# Reading an antibody interface on a ferredoxin: a self-test

The target is a ferredoxin from the Bacteroidota/Chlorobiota group, and the sequence shown may be one domain of it. Ferredoxins are small iron-sulfur proteins that carry electrons.

Target sequence: MALMITEECINCGACEPECPNTAIYEGGKNWTLFGETYAPLHDSLYYIVPDKCTECVGFHEEPQCAAVCPVDCCVADPNFPETQEELLAKKDSLEADKK

The site combines short helical stretches (Glu16 to Glu18, Ala66 to Val68), strand residues (Leu3, Val75, Ala76) and several loops, notably the one from Cys69 to Cys73. Its surface is mixed: acidic side chains such as Glu8, Glu16, Glu18, Glu62 and Asp72 lie among small or greasy residues such as Ile10, Ala66, Pro70 and Val71.

The binder is an antibody Fv, with a heavy chain (HC) and a light chain (LC), each numbered sequentially from its first residue.

Starting binder: VH: EVKLEESGGGLVQPGGSMKLSCAASGFTFSDRFMDWVRQSPEKGLEWVAEIKPKVSNYATNYAESVKGRFTISRDDSRSVVYLQMNNLKPEDTGIYYCTGRRLQYWGQGTTLTVSS VL: DIVLTQSPASLAVSLGQRATISCRASESLFSSRVDMLNWFQQKAGQPPKFLIYAADDLKSGVPARFSGSGSGTDFSLIIHPVEEDDTAVYFCQQHRGKTYTFGGGTKLEIK

Backbone model:
């Protein structure tokens, strides 16, 4: 299950550098994956790209964005349920993009 | 409206045990970090324990002064957080607050007195 | 644990004037692009009330006469203008590490 940033976000940017998959973007900024560029998922708040979020499975014991968020606004996205096995496969796929 | 209601405090002898409960409402409990914070005249405000949501694997952290003696737990289906306190000492005396969402939500507290 | 030292221990300020409360950390609270310091207000007989996130961001509903400043190890809470309702004890609190700590508190009285 990917994480998402809720409306309580204060735009502090603490979460962005902690993401091992570069899944977190500043509001209004386009995002990229596999060489393609996509429109921002939120115009004004930091956002998490579900296709790039592994919940930190394979990197850390817990989601690092949630661990550092000063306002507790990085939560599970109920619309993107994923198993541990699916998250590990996603990690392997995203590692191929980095090359 | 956010509400946190602690219960279970009271008088207990040194070496004894006590379990605190905190009933939560008015927010999505299962998404939030939950903490216990205590307060005494001698030590002021003292963070005690944290339990993280399911997406963070229910990970816990404890203040060094209570590690090994206290256990924080949660029941997301009932929106309740617990603090099991064992081998209590006089220095554990104080008001125990249930808190949520990185200490943004506070209950009214429940008083624990550890005395012979 | 990170030690937070508040000064002064108590402060008496006339209505309409400026109160400045200091919090010094034993090590930097800057991490992940933010200073991991919060401010709380506690009135007699009440639980603490959250005021400021990340050193200088006011929680919704907190009056604009409260402000926070500082970075790294040195932080201030500023109340200007001071009102009668501001009589309370004020605490800083850090959450940079896995363990969280509070300052010893500063009592503000209106005179």
């Amino acid at each position: 299950m990917a994480l998402m940033i809720t409306e309580e976000c204060i735009n502090c940017g603490a979460c962005e550098p902690e993401c091992p998959n570069t899944a977190i973007y500043e509001g209004g900024k386009n995002w990229t994956l596999f060489g393609e560029t996509y429109a921002p998922l939120h115009d004004s708040l930091y956002y998490i790209v579900p296709d790039k979020c592994t919940e930190c499975v394979g990197f850390h014991e817990e989601p690092q964005c949630a661990a550092v968020c000063p306002v507790d606004c990085c939560v599970a996205d109920p619309n993107f349920p994923e198993t541990q096995e699916e998250l590990l496969a996603k990690k392997d796929s995203l590692e191929a993009d980095k090359k | 409206e956010v509400k946190l209601e602690e219960s279970g405090g009271g008088l207990v002898q040194p070496g004894g045990s006590m379990k605190l409960s905190c009933a939560a409402s008015g927010f999505t409990f299962s998404d939030r970090f939950m903490d216990w914070v205590r307060q005494s005249p001698e030590k002021g405000l003292e963070w005690v324990a944290e339990i993280k949501p399911k997406v963070s694997n229910y990970a816990t952290n404890y203040a060094e002064s209570v590690k090994g003696r206290f256990t924080i737990s949660r029941d997301d289906s009932r929106s309740v957080v617990y603090l099991q306190m064992n081998n209590l000492k006089p220095e554990d005396t104080g008001i125990y607050y249930c808190t949520g969402r990185r200490l943004q939500y506070w209950g009214q507290g429940t008083t624990l007195t550890v005395s012979s | 644990d990170i030690v937070l030292t508040q000064s002064p221990a108590s402060l008496a300020v006339s209505l309409g004037q400026r109160a400045t409360i200091s919090c010094r950390a034993s090590e930097s609270l800057f991490s992940s692009r933010v200073d991991m310091l919060n401010w709380f207000q506690q009135k007699a007989g009440q639980p603490p009330k959250f005021l400021i996130y990340a050193a200088d961001d006011l929680k919704s509903g907190v009056p604009a006469r409260f402000s926070g400043s500082g970075s790294g190890t040195d932080f201030s809470l500023i109340i200007h203008p001071v009102e009668e309702d501001d009589t309370a004890v004020y605490f800083c609190q850090q959450h940079r590490g896995k363990t969280y700590t509070f300052g010893g508190g500063t009592k503000l009285e209106i005179k």

In the starting model, HC Arg32 pairs with target Glu8, HC Lys52 with target Glu62, and LC Arg33 with target Glu16. All structures and binding outcomes here are presumably sensible estimates from a structure prediction model; none has been measured, and whether any design really binds is unknown.

Each design below makes one replacement in the template, meaning the best design so far. Try to answer each question before reading on.

## 1. HC p.Ser56Tyr

True or false: compared with the template, HC p.Ser56Tyr, in the second heavy-chain loop, changes binding to the target very little.

Result: False; binding is predicted to deteriorate, and by a large margin. The template keeps Ser56. This small serine only grazes target Glu62, Pro63 and Ala66. With tyrosine in its place, the model does not settle on a trustworthy position for the new side chain, so there are no new contacts to read. The likely problem is size: a bulky aromatic ring replaces one of the smallest polar side chains at a close approach to the target.

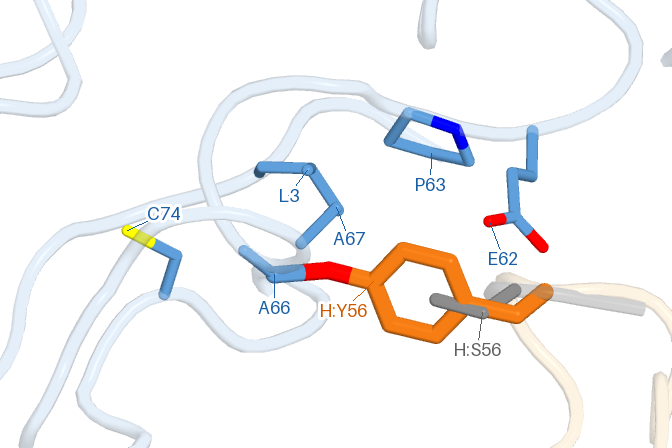
Close-up of HC p.Ser56Tyr, with the old side chain in gray, the new one in orange and target residues Leu3, Glu62, Pro63, Ala66, Ala67 and Cys74 in blue. Only one of the repeated predictions is pictured each time, with dashes for its possible hydrogen bonds; some don't hold up in repeat predictions, and the text doesn't count them.

## 2. HC p.Ser56His

What happens to binding if we go with HC p.Ser56His, at the same position?

Result: It is predicted to get much weaker, and the template stays as it was. Serine's light touch on target Glu62, Pro63 and Ala66 is again replaced by a side chain whose placement the model leaves uncertain. Histidine is smaller than tyrosine and more polar, yet it fares no better in kind. That fits the idea that anything much larger than serine is hard to accommodate here, though without a reliable pose this remains an inference.

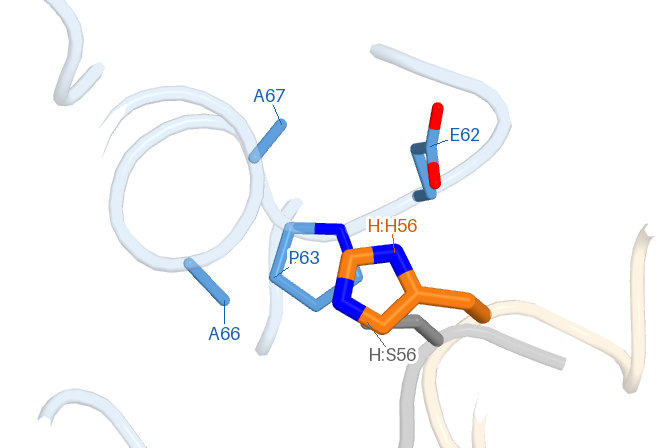
Close-up of HC p.Ser56His with target residues Glu62, Pro63, Ala66 and Ala67.

## 3. HC p.Arg102Lys

Is HC p.Arg102Lys, in the third heavy-chain loop, likely to be harmful to binding?

Result: No, it is likely beneficial; binding is predicted to improve, and Lys102 enters the template. The arginine side chain hydrogen-bonds to the backbone of target Ala66, Ala67 and Cys69, and rests against Pro70 and Asp72. Lysine keeps all three backbone hydrogen bonds and the contact with Asp72, giving up only the one with Pro70. The contacts alone do not explain a gain. One possibility is that lysine, slimmer but still positively charged, does the same job with less crowding.

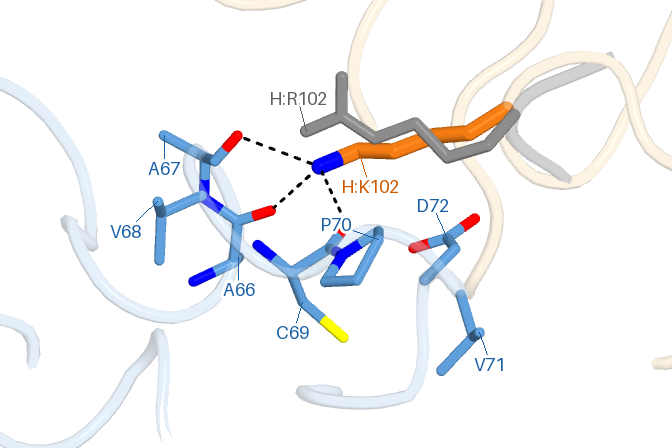
Close-up of HC p.Arg102Lys with target residues Ala66, Ala67, Val68, Cys69, Pro70, Val71 and Asp72.

## 4. HC p.Ser56Arg

Does HC p.Ser56Arg reduce the binder's affinity for the target?

Result: Yes, the model expects a large reduction, so the template retains Ser56. The serine sits lightly beside target Glu62, Pro63 and Ala66, and a positive charge near Glu62 might look attractive on paper. The model, however, gives no dependable placement for the arginine, and so no evidence of a salt bridge. Arginine is long and bulky, like tyrosine and histidine relative to serine, so size again seems the simplest explanation, with charge apparently unable to compensate.

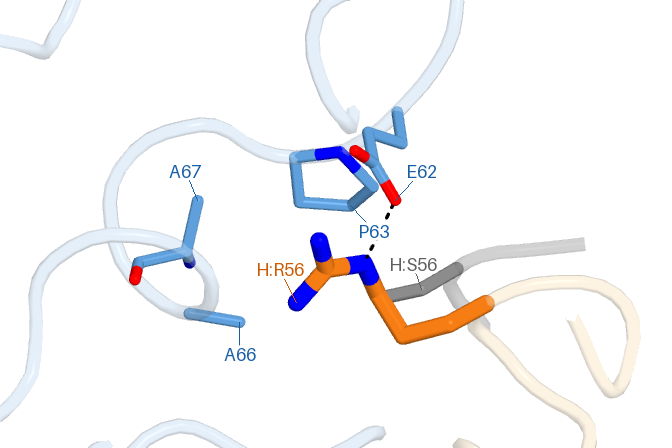
Close-up of HC p.Ser56Arg with target residues Glu62, Pro63, Ala66 and Ala67.

## 5. LC p.Ser32Leu

True or false: compared with the template, LC p.Ser32Leu, in the first light-chain loop, changes binding to the target very little.

Result: False; binding is predicted to deteriorate, and the template keeps its serine. LC Ser32 touches target Ala14 and Glu18 and hydrogen-bonds to Glu18. Leucine still touches both residues and reaches Val68 as well, but the hydrogen bond is gone, and neighboring LC Arg33 loses its contact with target Pro17. A plausible reading is that the added greasy contact does not repay the lost polar one, since leucine's side chain cannot hydrogen-bond to an acidic partner.

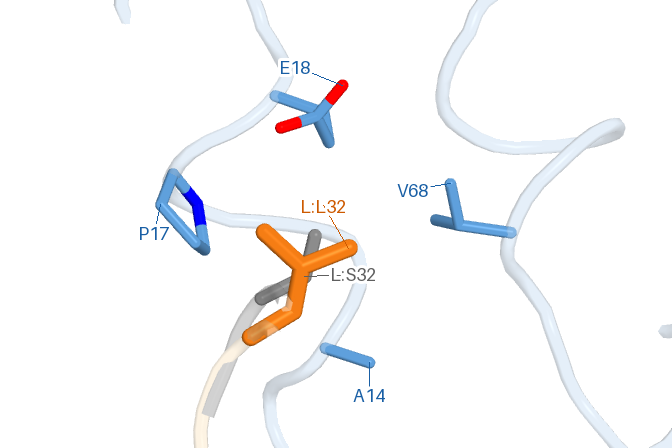
Close-up of LC p.Ser32Leu with target residues Ala14, Pro17, Glu18 and Val68.

## 6. HC p.Lys102Tyr

What happens to binding if we go with HC p.Lys102Tyr?

Result: Binding is predicted to get much weaker, and Lys102 remains in the template. That lysine hydrogen-bonds to the backbone of target Ala66, Ala67 and Cys69 and lies against Asp72. For tyrosine, the model offers no position worth relying on, so the fate of each contact cannot be read. Tyrosine can still hydrogen-bond, but it has a rigid ring and no positive charge; either difference could matter beside Asp72.

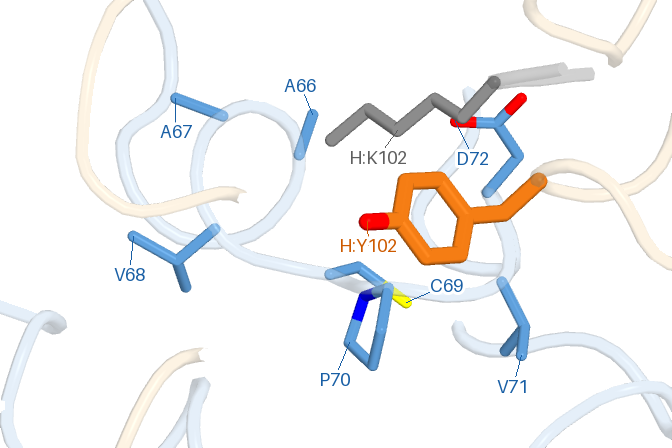
Close-up of HC p.Lys102Tyr with target residues Ala66, Ala67, Val68, Cys69, Pro70, Val71 and Asp72.

## 7. LC p.Asp57Glu

Is LC p.Asp57Glu, in the second light-chain loop, likely to be harmful to binding?

Result: No, it is likely neutral, with predicted binding about the same; the template keeps aspartate. LC Asp57 touches only target Ile10, and glutamate merely skims that residue. Both side chains are negatively charged and differ by a single carbon in length. Neither has a polar or charged partner on the target here, which probably explains why the exchange matters so little.

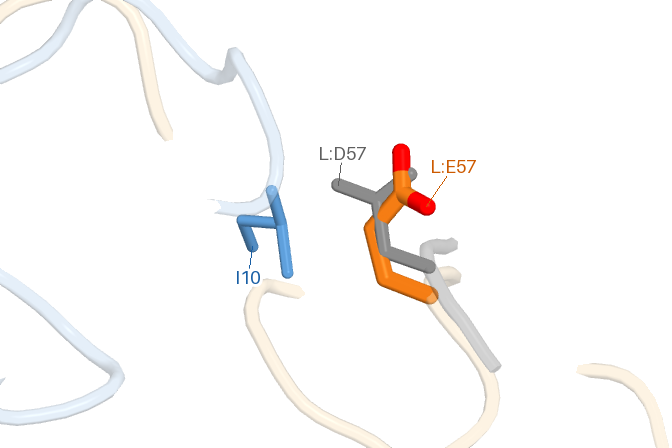
Close-up of LC p.Asp57Glu with target residue Ile10.

## 8. HC p.Asn57His

Does HC p.Asn57His, next door to Ser56, reduce the binder's affinity for the target?

Result: No, it is predicted to leave it roughly as is, and the template stays with asparagine. The HC Asn57 side chain hydrogen-bonds to the backbone of target Glu61. Histidine makes the same bond and adds a contact with Glu62. Keeping the polar link probably accounts for the steady result, while the extra contact brings no visible benefit.

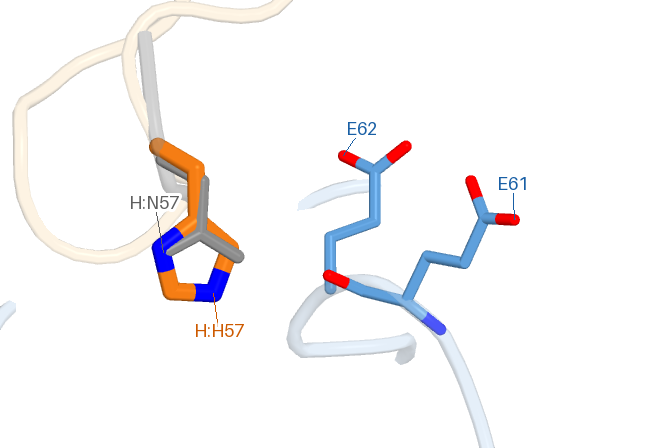
Close-up of HC p.Asn57His with target residues Glu61 and Glu62.

## 9. HC p.Lys102Ile

True or false: compared with the template, HC p.Lys102Ile changes binding to the target very little.

Result: False; binding is predicted to deteriorate severely, and the template holds on to Lys102. Isoleucine still rests against target Asp72 but loses the hydrogen bonds to the backbone of Ala66, Ala67 and Cys69. Contacts also vanish elsewhere: HC Gln104 no longer bonds to the backbone of target Val71, LC Ser32 leaves Glu18, and LC His95 leaves Pro70. The likely root is that isoleucine is uncharged and its side chain cannot form hydrogen bonds.

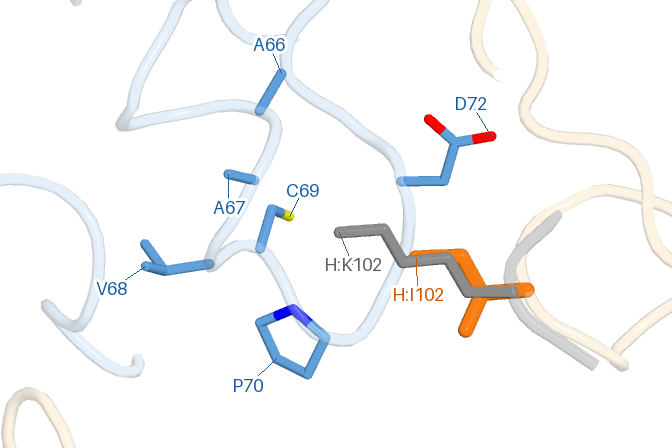
Close-up of HC p.Lys102Ile with target residues Ala66, Ala67, Val68, Cys69, Pro70 and Asp72.

## 10. HC p.Phe33Asp

What happens to binding if we go with HC p.Phe33Asp, in the first heavy-chain loop?

Result: Binding is predicted to get weaker, so Phe33 stays in the template. The phenylalanine ring lies against target Ala66 and Asp72, while the residue's own backbone hydrogen-bonds to Asp72. That backbone bond survives the replacement, but the ring's contacts do not, and the new aspartate puts a negative charge close to target Asp72. Lost greasy contact and repulsion between like charges are both plausible causes, and this design cannot separate them.

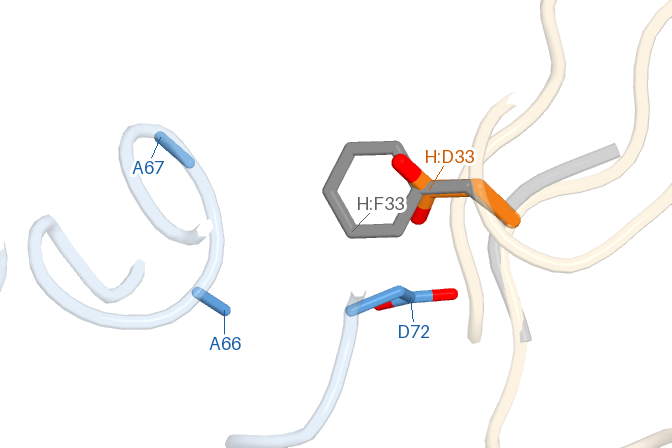
Close-up of HC p.Phe33Asp with target residues Ala66, Ala67 and Asp72.

## 11. HC p.Lys102Met

Is HC p.Lys102Met likely to be harmful to binding?

Result: Yes, it is likely very harmful according to the model, and the template keeps lysine. Lys102 supplies the hydrogen bonds to the backbone of target Ala66, Ala67 and Cys69, plus contact with Asp72; methionine's position is too uncertain to compare. The swap is still instructive, because methionine is also long and flexible but carries no charge. Length alone, it seems, is not enough at this position.

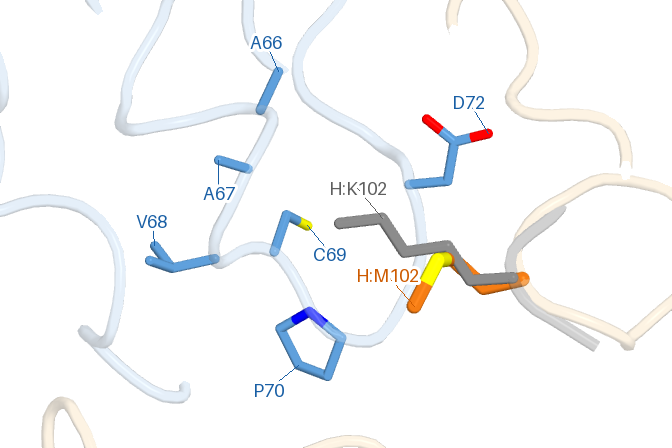
Close-up of HC p.Lys102Met with target residues Ala66, Ala67, Val68, Cys69, Pro70 and Asp72.

## 12. HC p.Arg101Gly

Does HC p.Arg101Gly, beside Lys102, reduce the binder's affinity for the target?

Result: No, predicted binding is about the same, and the template retains Arg101. This arginine touches target Glu8 and Asp72, and its side chain hydrogen-bonds to the backbone of Val71. Glycine, with no side chain to speak of, only brushes Val71 and Asp72. Meanwhile HC Arg32 switches its salt bridge from target Glu8 to Asp72. That new pairing may offset part of the loss, but the contacts do not fully explain so even a result.

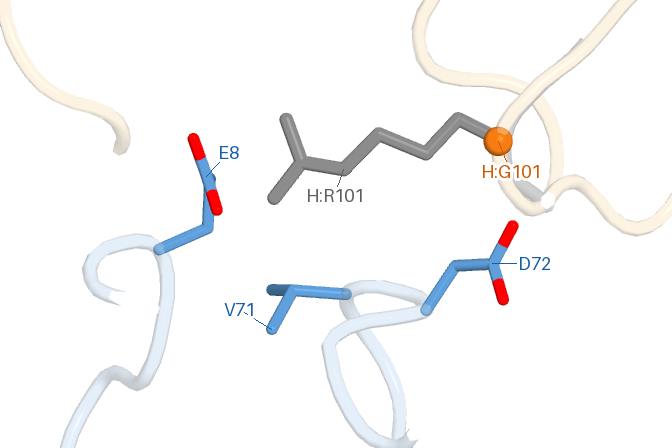
Close-up of HC p.Arg101Gly with target residues Glu8, Val71 and Asp72.

## 13. HC p.Gln104Leu

True or false: compared with the template, HC p.Gln104Leu, also in the third heavy-chain loop, changes binding to the target very little.

Result: False; binding is predicted to improve, and Leu104 joins Lys102 in the template. The glutamine side chain hydrogen-bonds to the backbone of target Val71. Leucine gives up that bond and instead nestles against Val71, while HC Arg101 gains a salt bridge with target Glu8. A greasy side chain plausibly suits a valine neighbor, though how much of the gain comes from that and how much from Arg101 is unclear.

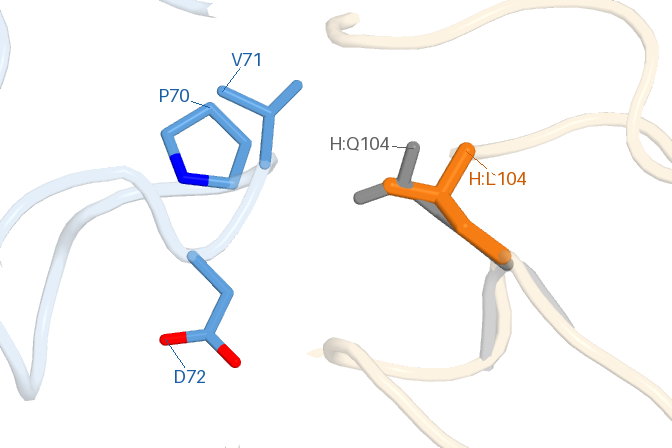
Close-up of HC p.Gln104Leu with target residues Pro70, Val71 and Asp72.

## 14. HC p.Arg101Pro

What happens to binding if we go with HC p.Arg101Pro?

Result: It is predicted to get much weaker, and Arg101 stays in the template. Proline keeps the contact with target Asp72 but loses the touch and salt bridge to Glu8 and the hydrogen bond to the backbone of Val71. Some contacts appear elsewhere: HC Arg32 with target Val75, HC Phe33 with Ala67, and HC Val55 with Glu55. They evidently do not compensate. Since glycine was tolerated here, albeit in an earlier template, proline's rigidity may add to the loss of arginine's contacts.

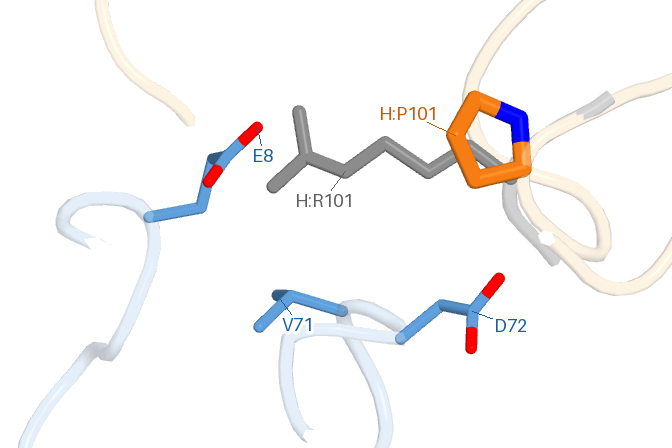
Close-up of HC p.Arg101Pro with target residues Glu8, Val71 and Asp72.

## 15. HC p.Lys102Arg

Is HC p.Lys102Arg, which restores the starting residue beside the newer Leu104, likely to be harmful to binding?

Result: Yes, it is likely harmful; binding is predicted to weaken, and the template keeps Lys102. Arginine makes the same hydrogen bonds to the backbone of target Ala66, Ala67 and Cys69, stays against Asp72 and adds Pro70. On contacts alone it should do at least as well, so they do not explain the drop. The bulkier arginine may simply fit less comfortably, which agrees with the earlier exchange in the opposite direction.

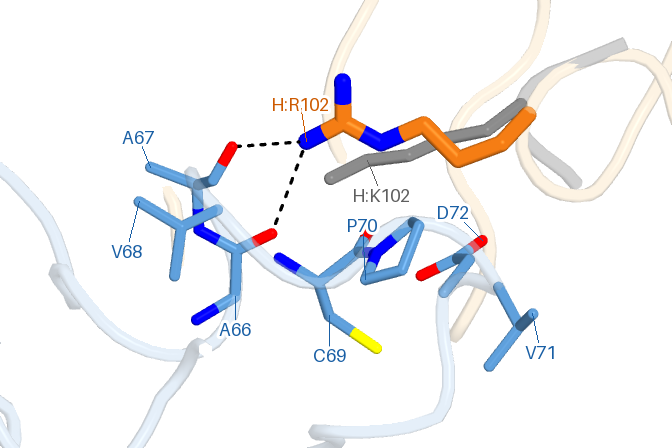
Close-up of HC p.Lys102Arg with target residues Ala66, Ala67, Val68, Cys69, Pro70, Val71 and Asp72.

## 16. HC p.Lys102Ile, with Leu104 in place

Does HC p.Lys102Ile, now made in the template that carries Leu104, reduce the binder's affinity for the target?

Result: Yes, a large reduction is predicted, and the template is unchanged. Lysine's hydrogen bonds to the backbone of target Ala66, Ala67 and Cys69 and its contact with Asp72 have no readable replacement, because the model does not place isoleucine with confidence. The same exchange also did badly before Leu104 arrived. The need for a charged, hydrogen-bonding side chain therefore seems not to depend on which residue occupies position 104.

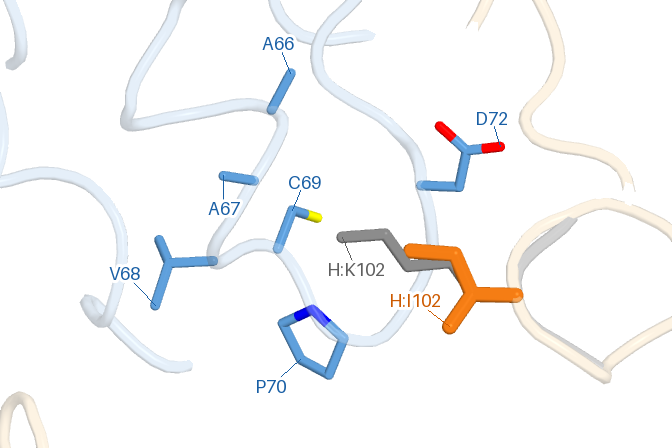
Close-up of HC p.Lys102Ile, the variant laid onto the earlier design's pose, with target residues Ala66, Ala67, Val68, Cys69, Pro70 and Asp72.

## The best design

The overall best design carries two replacements relative to the start, HC p.Arg102Lys and HC p.Gln104Leu. Its binding is predicted to be far stronger than that of the starting binder, and the model is moderately confident in its interface.

Final binder: VH: EVKLEESGGGLVQPGGSMKLSCAASGFTFSDRFMDWVRQSPEKGLEWVAEIKPKVSNYATNYAESVKGRFTISRDDSRSVVYLQMNNLKPEDTGIYYCTGRKLLYWGQGTTLTVSS VL: DIVLTQSPASLAVSLGQRATISCRASESLFSSRVDMLNWFQQKAGQPPKFLIYAADDLKSGVPARFSGSGSGTDFSLIIHPVEEDDTAVYFCQQHRGKTYTFGGGTKLEIK

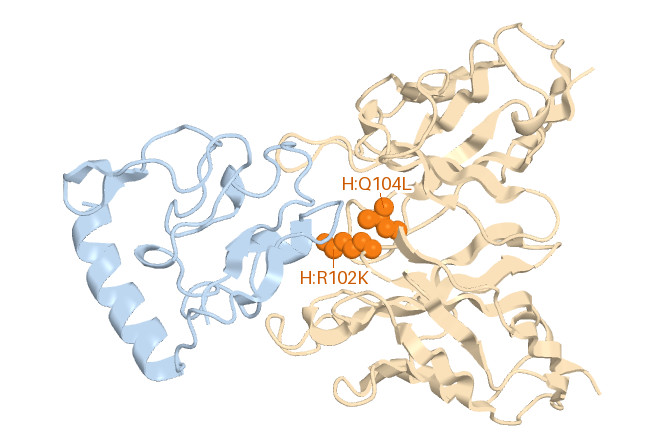
The whole final complex, with the target in pale blue, the binder in pale orange and the side chains that differ from the start as orange spheres.

## What this target wants from a binder

The predictions favor a third heavy-chain loop that brings a positive charge to the stretch from target Ala66 to Asp72. HC position 102 is the most demanding: lysine is preferred, arginine is second best, and tyrosine, isoleucine and methionine are all predicted to be much worse. At HC 104, leucine against target Val71 is favored over glutamine, with the caveat that Arg101's new salt bridge may share the credit. HC 101 is more forgiving, since glycine matched arginine in one template, but proline is best avoided.

Around this center, HC 33 favors an aromatic, greasy side chain over a negative one near target Asp72. HC 56 should stay small: tyrosine, histidine and arginine all fared far worse than serine. LC 32 favors a small polar residue that can hydrogen-bond to target Glu18 over a greasy one. HC 57 accepts asparagine or histidine, both of which bond to the backbone of Glu61, and LC 57 accepts either acidic residue.

The salt bridges from HC Arg32 to target Glu8, HC Lys52 to Glu62 and LC Arg33 to Glu16 suit an acidic surface and look worth keeping, but no replacement tested those positions directly. In general, the predictions favor positive or hydrogen-bonding side chains facing the target's acids and exposed backbone, and greasy ones facing its valines and alanines. They advise against added bulk at HC 56, uncharged residues at HC 102 and a negative charge beside Asp72.